Antibody Fv design against a bacterial RNA-binding protein

Target sequence: MQYTKTSENPIVITIKKMPISLGQFLKFADLVQDGVEAKIVILQGEVKVNDSIETRRGRKLYPKDTVVFRDKTMLLVTGTCP

Starting Fv, numbered sequentially along each chain: VH: QVQLKESGPGLVAPSQSLSITCTVSGFSLTNAIVNWVRQPPGKGLEWLGMILDDGITLYNSALKSRLSISKDNSKSQVFLKMNSLHTDDTARYYCARLTIMGFSYWGQGTTLTVSS VL: DIQMTQSPASLSASVGETVTITCRASGNINNRLAWYQQKQGKSPQLLVYYASSLLDGVPSRFSGSGSGTQYSLKINSLQPEDFGSYYCQHHDPKLRTFGGGTKLEIK

The predicted pose of the binder on its target:
Amino acid sequence: MQYTKTSENPIVITIKKMPISLGQFLKFADLVQDGVEAKIVILQGEVKVNDSIETRRGRKLYPKDTVVFRDKTMLLVTGTCP
Amino acid sequence: QVQLKESGPGLVAPSQSLSITCTVSGFSLTNAIVNWVRQPPGKGLEWLGMILDDGITLYNSALKSRLSISKDNSKSQVFLKMNSLHTDDTARYYCARLTIMGFSYWGQGTTLTVSS
Amino acid sequence: DIQMTQSPASLSASVGETVTITCRASGNINNRLAWYQQKQGKSPQLLVYYASSLLDGVPSRFSGSGSGTQYSLKINSLQPEDFGSYYCQHHDPKLRTFGGGTKLEIK
């Protein structure tokens, strides 16, 4: 009950080059401090990709994928810097 | 079936080194995180450290200077080594596999007595 | 590092009673708390993960609750097989910290 989060609009994350691995994404988005933390939180089932728990740090992410970690829902999109 | 089994020397003199082996079956060490936990007689559980699937190790900061965890994936073995033993290191030593739920699989433990 | 304070250290109770064991963290642990049961002479067994999720096969008389720095394990209608020691554990991504334990004995 107290662990249920309210659904909100996803945070849009712009990534210049995809695919990006799930572990690299968590570090890129400042959700973890380093790759070791990323591996552990992923292996412990704290991360969902497209509404399913993902336990593989090397899971490749593509445009329109969604990532849920803790209380954040993130939508990945492709972008280019000017 | 997932199983873990600890084996060690049983009795060791102070100032010497401990080596305990955790032999696993039913899963691959290339896909697992294994933890070490000890329990002194009549006392609580103390986490010692872990070894990740790729061999990276993390340790309890209070014991880090004396601990070394390593593994041999092909033999399905994880090793705990501890230097400079003293009587306070007397305990039952466990290995446990971390899953998405927590320490879901434990060995039976092996007792170490540090005594002269 | 986060310190875990578990209370009481020991507890005597009769079959059929309801007991509550508490665990307090020195800082917010964001529900990264597990409960383990250890029967005399046996290895610890996981009961609860993420503060309130019961492992499959754990009787429903066990329940975990709490948030932030305060967490509890409640055991309703104690059974003879429930006596033993209980440990909370903070499962920070890089560190695991056990509470001091609670010994639950038959009155």

All structures here are predicted, and every effect on binding is computed from them rather than measured.

Round 1. The mutation modeled is VL K94L, and it appears to impair binding severely. In the parent, this CDR-L3 lysine forms a salt bridge with target D34 and packs against target V36 and E37. Leucine yields no reliable pose, which suggests that this acidic patch needs the positive charge. K94 stays.

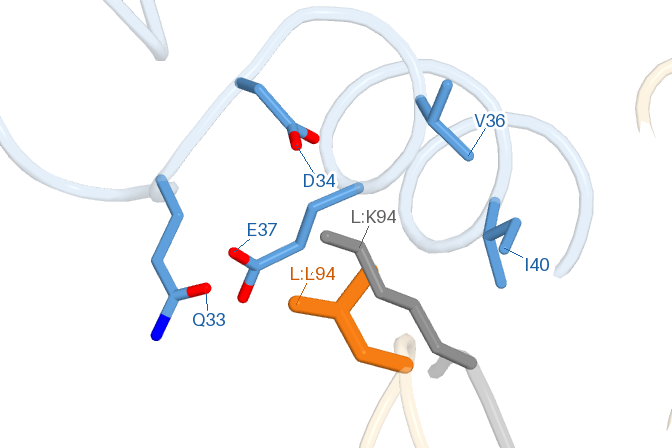
VL K94L near target D34, V36 and E37, with the old side chain gray, the new one orange and target residues blue. Throughout, dashed lines are the polar contacts of just the one model drawn; the text goes by what most predictions agree on, which may be fewer bonds.

Round 2. Flag on VL R32E: possible large affinity loss. The CDR-L1 arginine pairs with target E46, although it also lies near the positive target R70. With glutamate, the complex cannot be placed confidently. Repulsion from E46 may outweigh any attraction to R70, and R32 is kept.

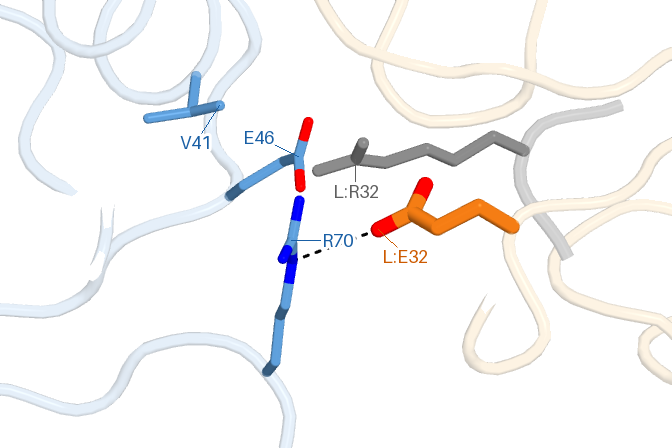
VL R32E with target V41, E46 and R70.

Round 3. VH G102M is predicted to be favorable for binding. The CDR-H3 glycine makes no consistent contact, whereas methionine reaches target I53, a plausible hydrophobic match. Elsewhere, VH I33 and M50 gain packing on target I40, and VH D53 on target L43. Despite losing the VH I56 contact with target V36 and two salt bridges (VH D53 to target K39, VL R32 to target E46), this design becomes the parent.

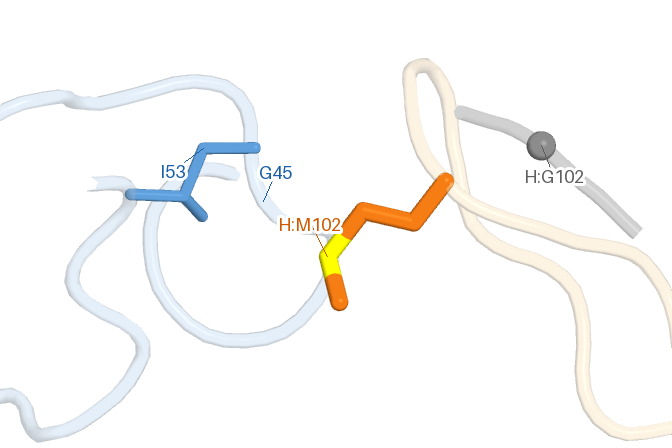
VH G102M with target G45 and I53, the old binder overlaid on the new pose.

Round 4. Modeled next is VH T99F, which appears to enhance binding. Threonine at this CDR-H3 position touches only target Q44, while phenylalanine also covers target G45, I53 and T55. The broad ring probably helps by burying more surface. The mutation is carried forward.

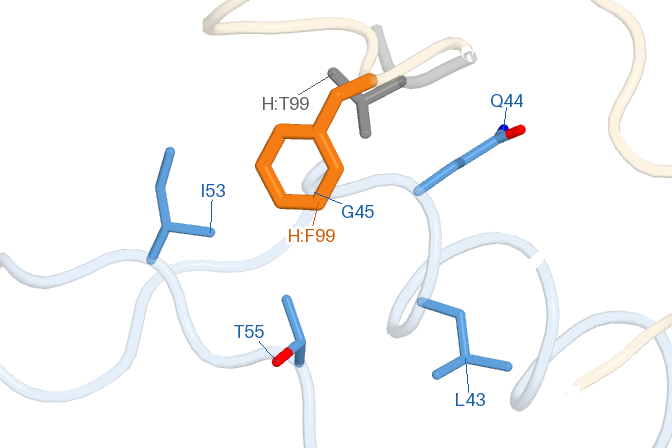
VH T99F with target Q44, G45, I53 and T55.

Round 5. Flag on VH I33W: possible major drop in affinity. In CDR-H1, isoleucine rests on target I40 and L43, and tryptophan adds target Q44. Other contacts appear too, but VH M50, D53 and D54 lose their packing on target I40, L43 and K39, respectively. The bulky ring seems to displace CDR-H2, and the parent is unchanged.

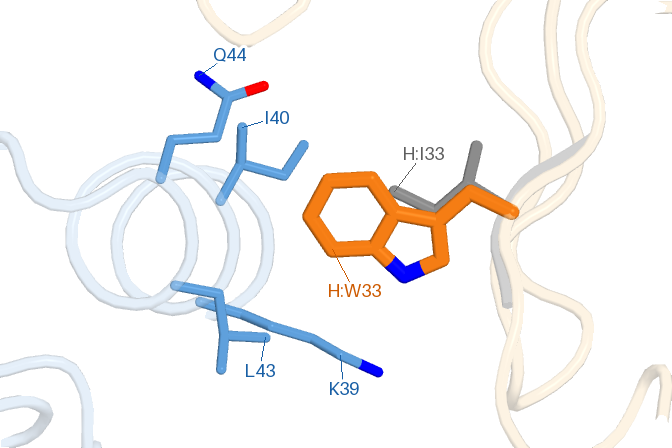
VH I33W with target I40, L43 and Q44, the old binder overlaid on the new pose.

Round 6. VH D53I is computed to be strongly unfavorable for binding. In the current parent, this CDR-H2 aspartate again forms a salt bridge with target K39 and packs against both K39 and target L43. Isoleucine keeps only L43, so nonpolar contact apparently cannot replace the charge pair. D53 stays.

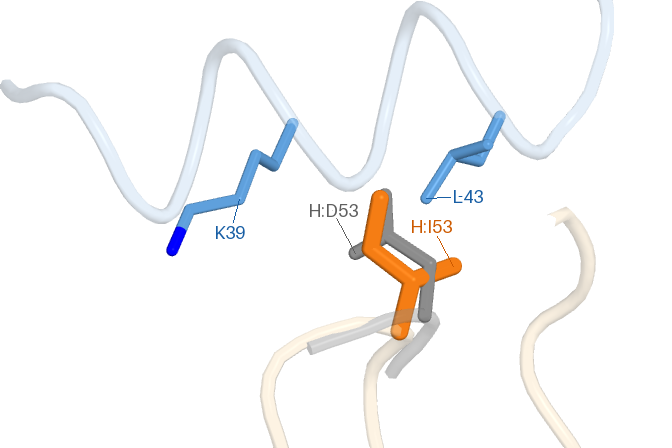
VH D53I with target K39 and L43.

Round 7. The mutation modeled is VH I33L, and it appears to enhance binding greatly. Leucine contacts the same target I40 and L43 as isoleucine, while VH L52 gains target L43 and VH M101 gains target K48. Given the tryptophan result, shape likely matters more than bulk here: the same volume, branched differently, may let neighboring loops settle. This is the new parent.

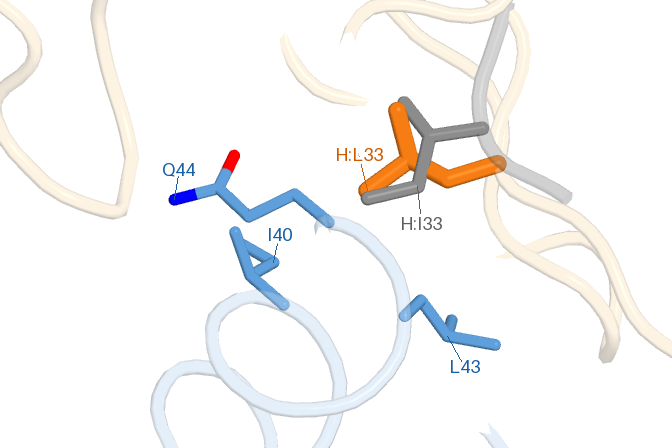
VH I33L with target I40, L43 and Q44.

Round 8. Flag on VH F99E: possible steep affinity loss. Phenylalanine now packs only on target Q44, as does glutamate. Contacts shift elsewhere: VH L33 loses target I40, VH L52 loses target L43, and VH D53 trades target R57 for K39. A charge in place of the ring may disturb the hydrophobic packing, so F99 remains.

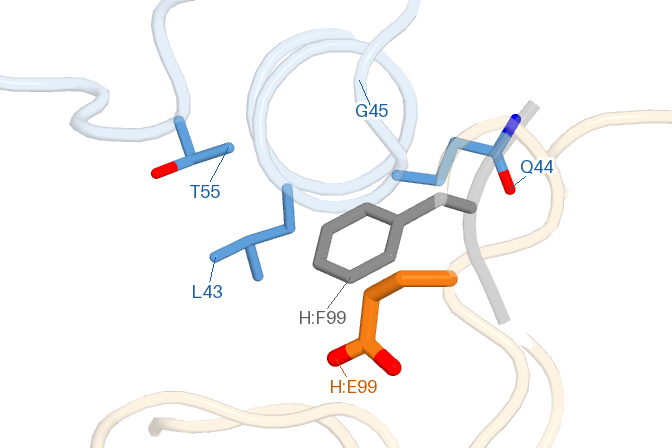
VH F99E with target L43, Q44, G45 and T55.

Round 9. VH D53N is predicted to be highly unfavorable for binding. The parent's aspartate touches target L43 and forms a salt bridge with target R57. Asparagine, similar in shape but neutral, retains only the L43 contact. Together with round 6, this points to the negative charge as the useful feature. D53 is retained.

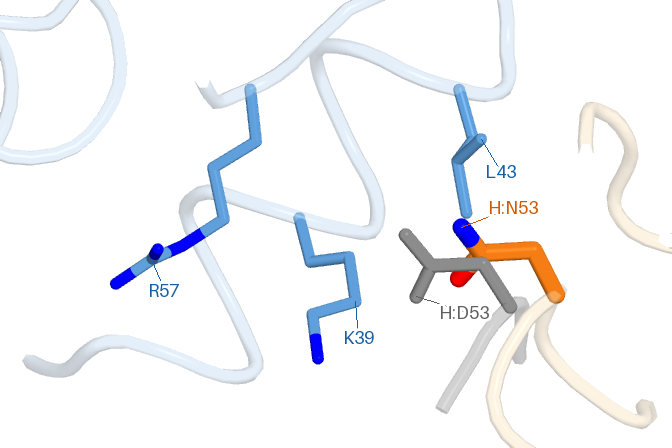
VH D53N with target K39, L43 and R57.

Round 10. Modeled here is VL R96K, which appears to leave binding essentially unaffected. Both residues hydrogen-bond to target Q44 from CDR-L3, so either donor seems adequate. New packing of VL P93 on target I40 and VL K94 on target E37 brings no clear benefit, and the parent stands.

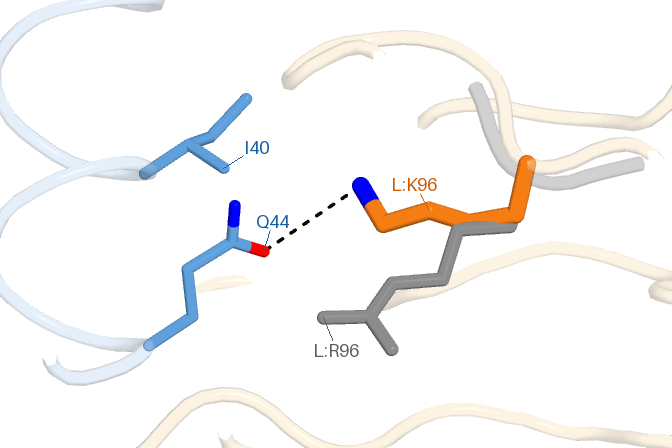
VL R96K with target I40 and Q44.

Round 11. Flag on VL L55A: possibly no effect on affinity. Neither leucine nor alanine makes a lasting target contact from this CDR-L2 position, which likely explains why the trimming is tolerated. It is not adopted.

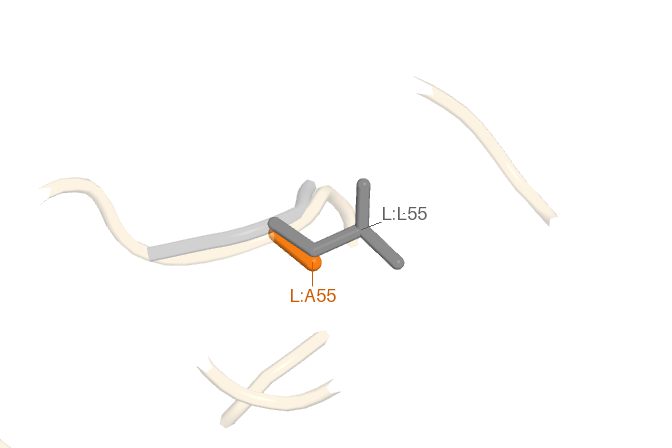
VL L55A, with no target residue close enough to draw.

Round 12. VH F103P is predicted to be roughly neutral for binding. Proline removes a ring and restricts the CDR-H3 backbone, but neither residue steadily touches the target. The parent keeps F103.

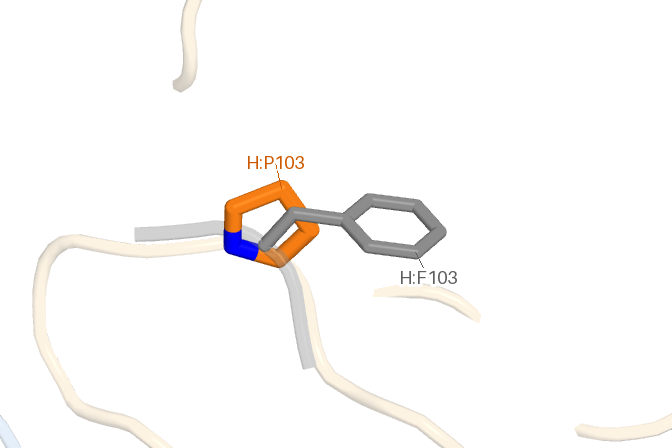
VH F103P, with no target residue in range.

Round 13. The mutation modeled is VH L98K, and it appears to impair binding badly. Both side chains only graze target Q44 from CDR-H3. VL P93 gains target I40, but VH M50, I100 and M101 lose target I40, E46 and K48, respectively. Leucine may support the loop in a way that charged lysine cannot, and it stays.

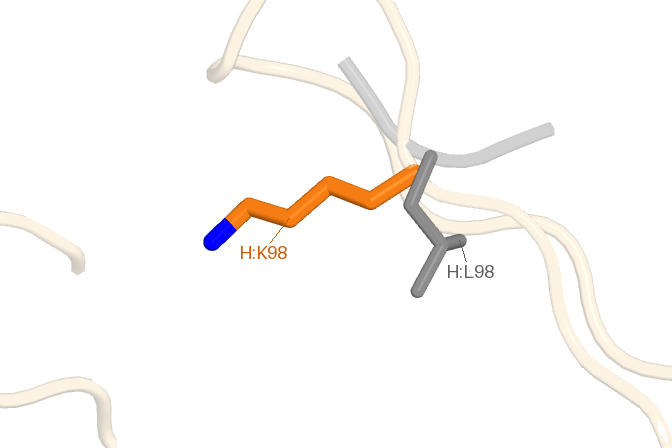
VH L98K, with no target residue near enough to show.

Round 14. Flag on VL S53I: possibly little change in affinity. The CDR-L2 serine brushes target Y3, while isoleucine packs against target Y3, T4 and K5. This extra contact near the target's N-terminus brings no evident gain, perhaps because it is peripheral. The mutation is dropped.

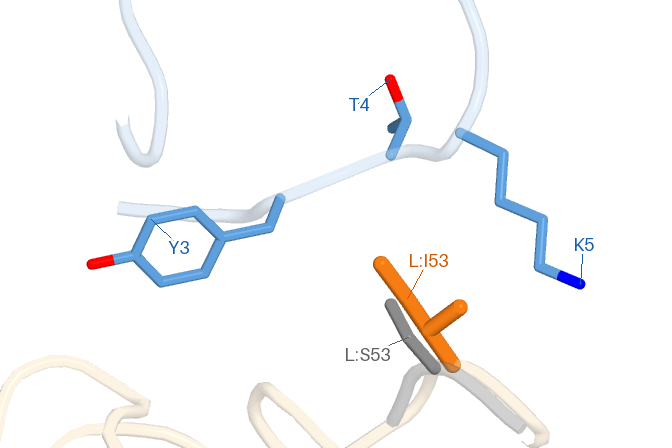
VL S53I with target Y3, T4 and K5.

Round 15. VL R32K is computed to be about neutral for binding. Arginine now packs against target R70 rather than pairing with target E46. Lysine loses that packing but keeps a positive charge nearby. Both basic residues thus seem acceptable, unlike glutamate in the earlier setting of round 2. R32 remains.

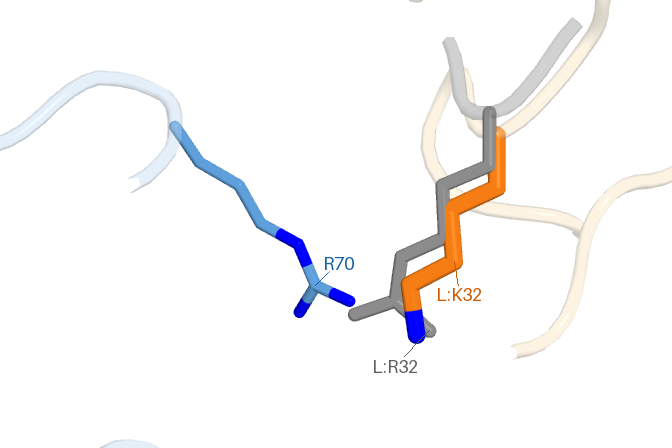
VL R32K with target R70.

Round 16. Modeled in this case is VH V34I, which appears to make little difference to binding. Although adjacent to VH L33 in CDR-H1, neither valine nor isoleucine holds a contact with the target. The parent is unchanged.

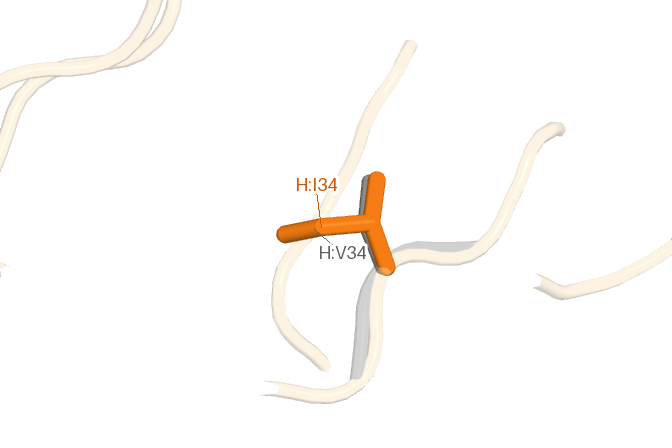
VH V34I, with no target residue close enough to draw.

The best design is the one from round 7, carrying VH I33L, T99F and G102M. It is predicted to bind far better than the start, with a confidently modeled interface.

Final Fv: VH: QVQLKESGPGLVAPSQSLSITCTVSGFSLTNALVNWVRQPPGKGLEWLGMILDDGITLYNSALKSRLSISKDNSKSQVFLKMNSLHTDDTARYYCARLFIMMFSYWGQGTTLTVSS VL: DIQMTQSPASLSASVGETVTITCRASGNINNRLAWYQQKQGKSPQLLVYYASSLLDGVPSRFSGSGSGTQYSLKINSLQPEDFGSYYCQHHDPKLRTFGGGTKLEIK

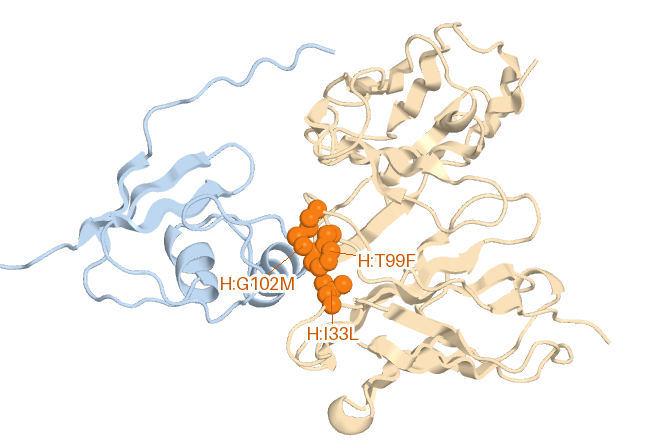
The final complex, with the target pale blue, the binder pale orange and side chains that differ from the start as orange spheres.

For this target, the predictions favor hydrophobic packing bordered by matched charges. The helical target residues I40 and L43 are covered by VH L33, M50 and L52, with leucine preferred at VH 33. CDR-H3 does best with large nonpolar side chains: VH F99 lies on target Q44, I100 packs on Q44 and E46 and makes a backbone hydrogen bond with Q44, and M101 and M102 reach target I53. Behind these contacts, leucine at VH 98 appears to provide support.

Among polar positions, the models favor aspartate at VH 53 for target R57 or K39, lysine at VL 94 for target D34, either arginine or lysine at VL 96 for target Q44, and a basic residue at VL 32. The final model also pairs VH D54 with target K39 and VL Y50 with target E46, though neither position is varied. The changes to avoid are tryptophan at VH 33, lysine at VH 98, glutamate at VH 99 or VL 32, and loss of charge at VH 53 or VL 94. Substitutions at VH 34, VH 103, VL 53 and VL 55 show no predicted advantage.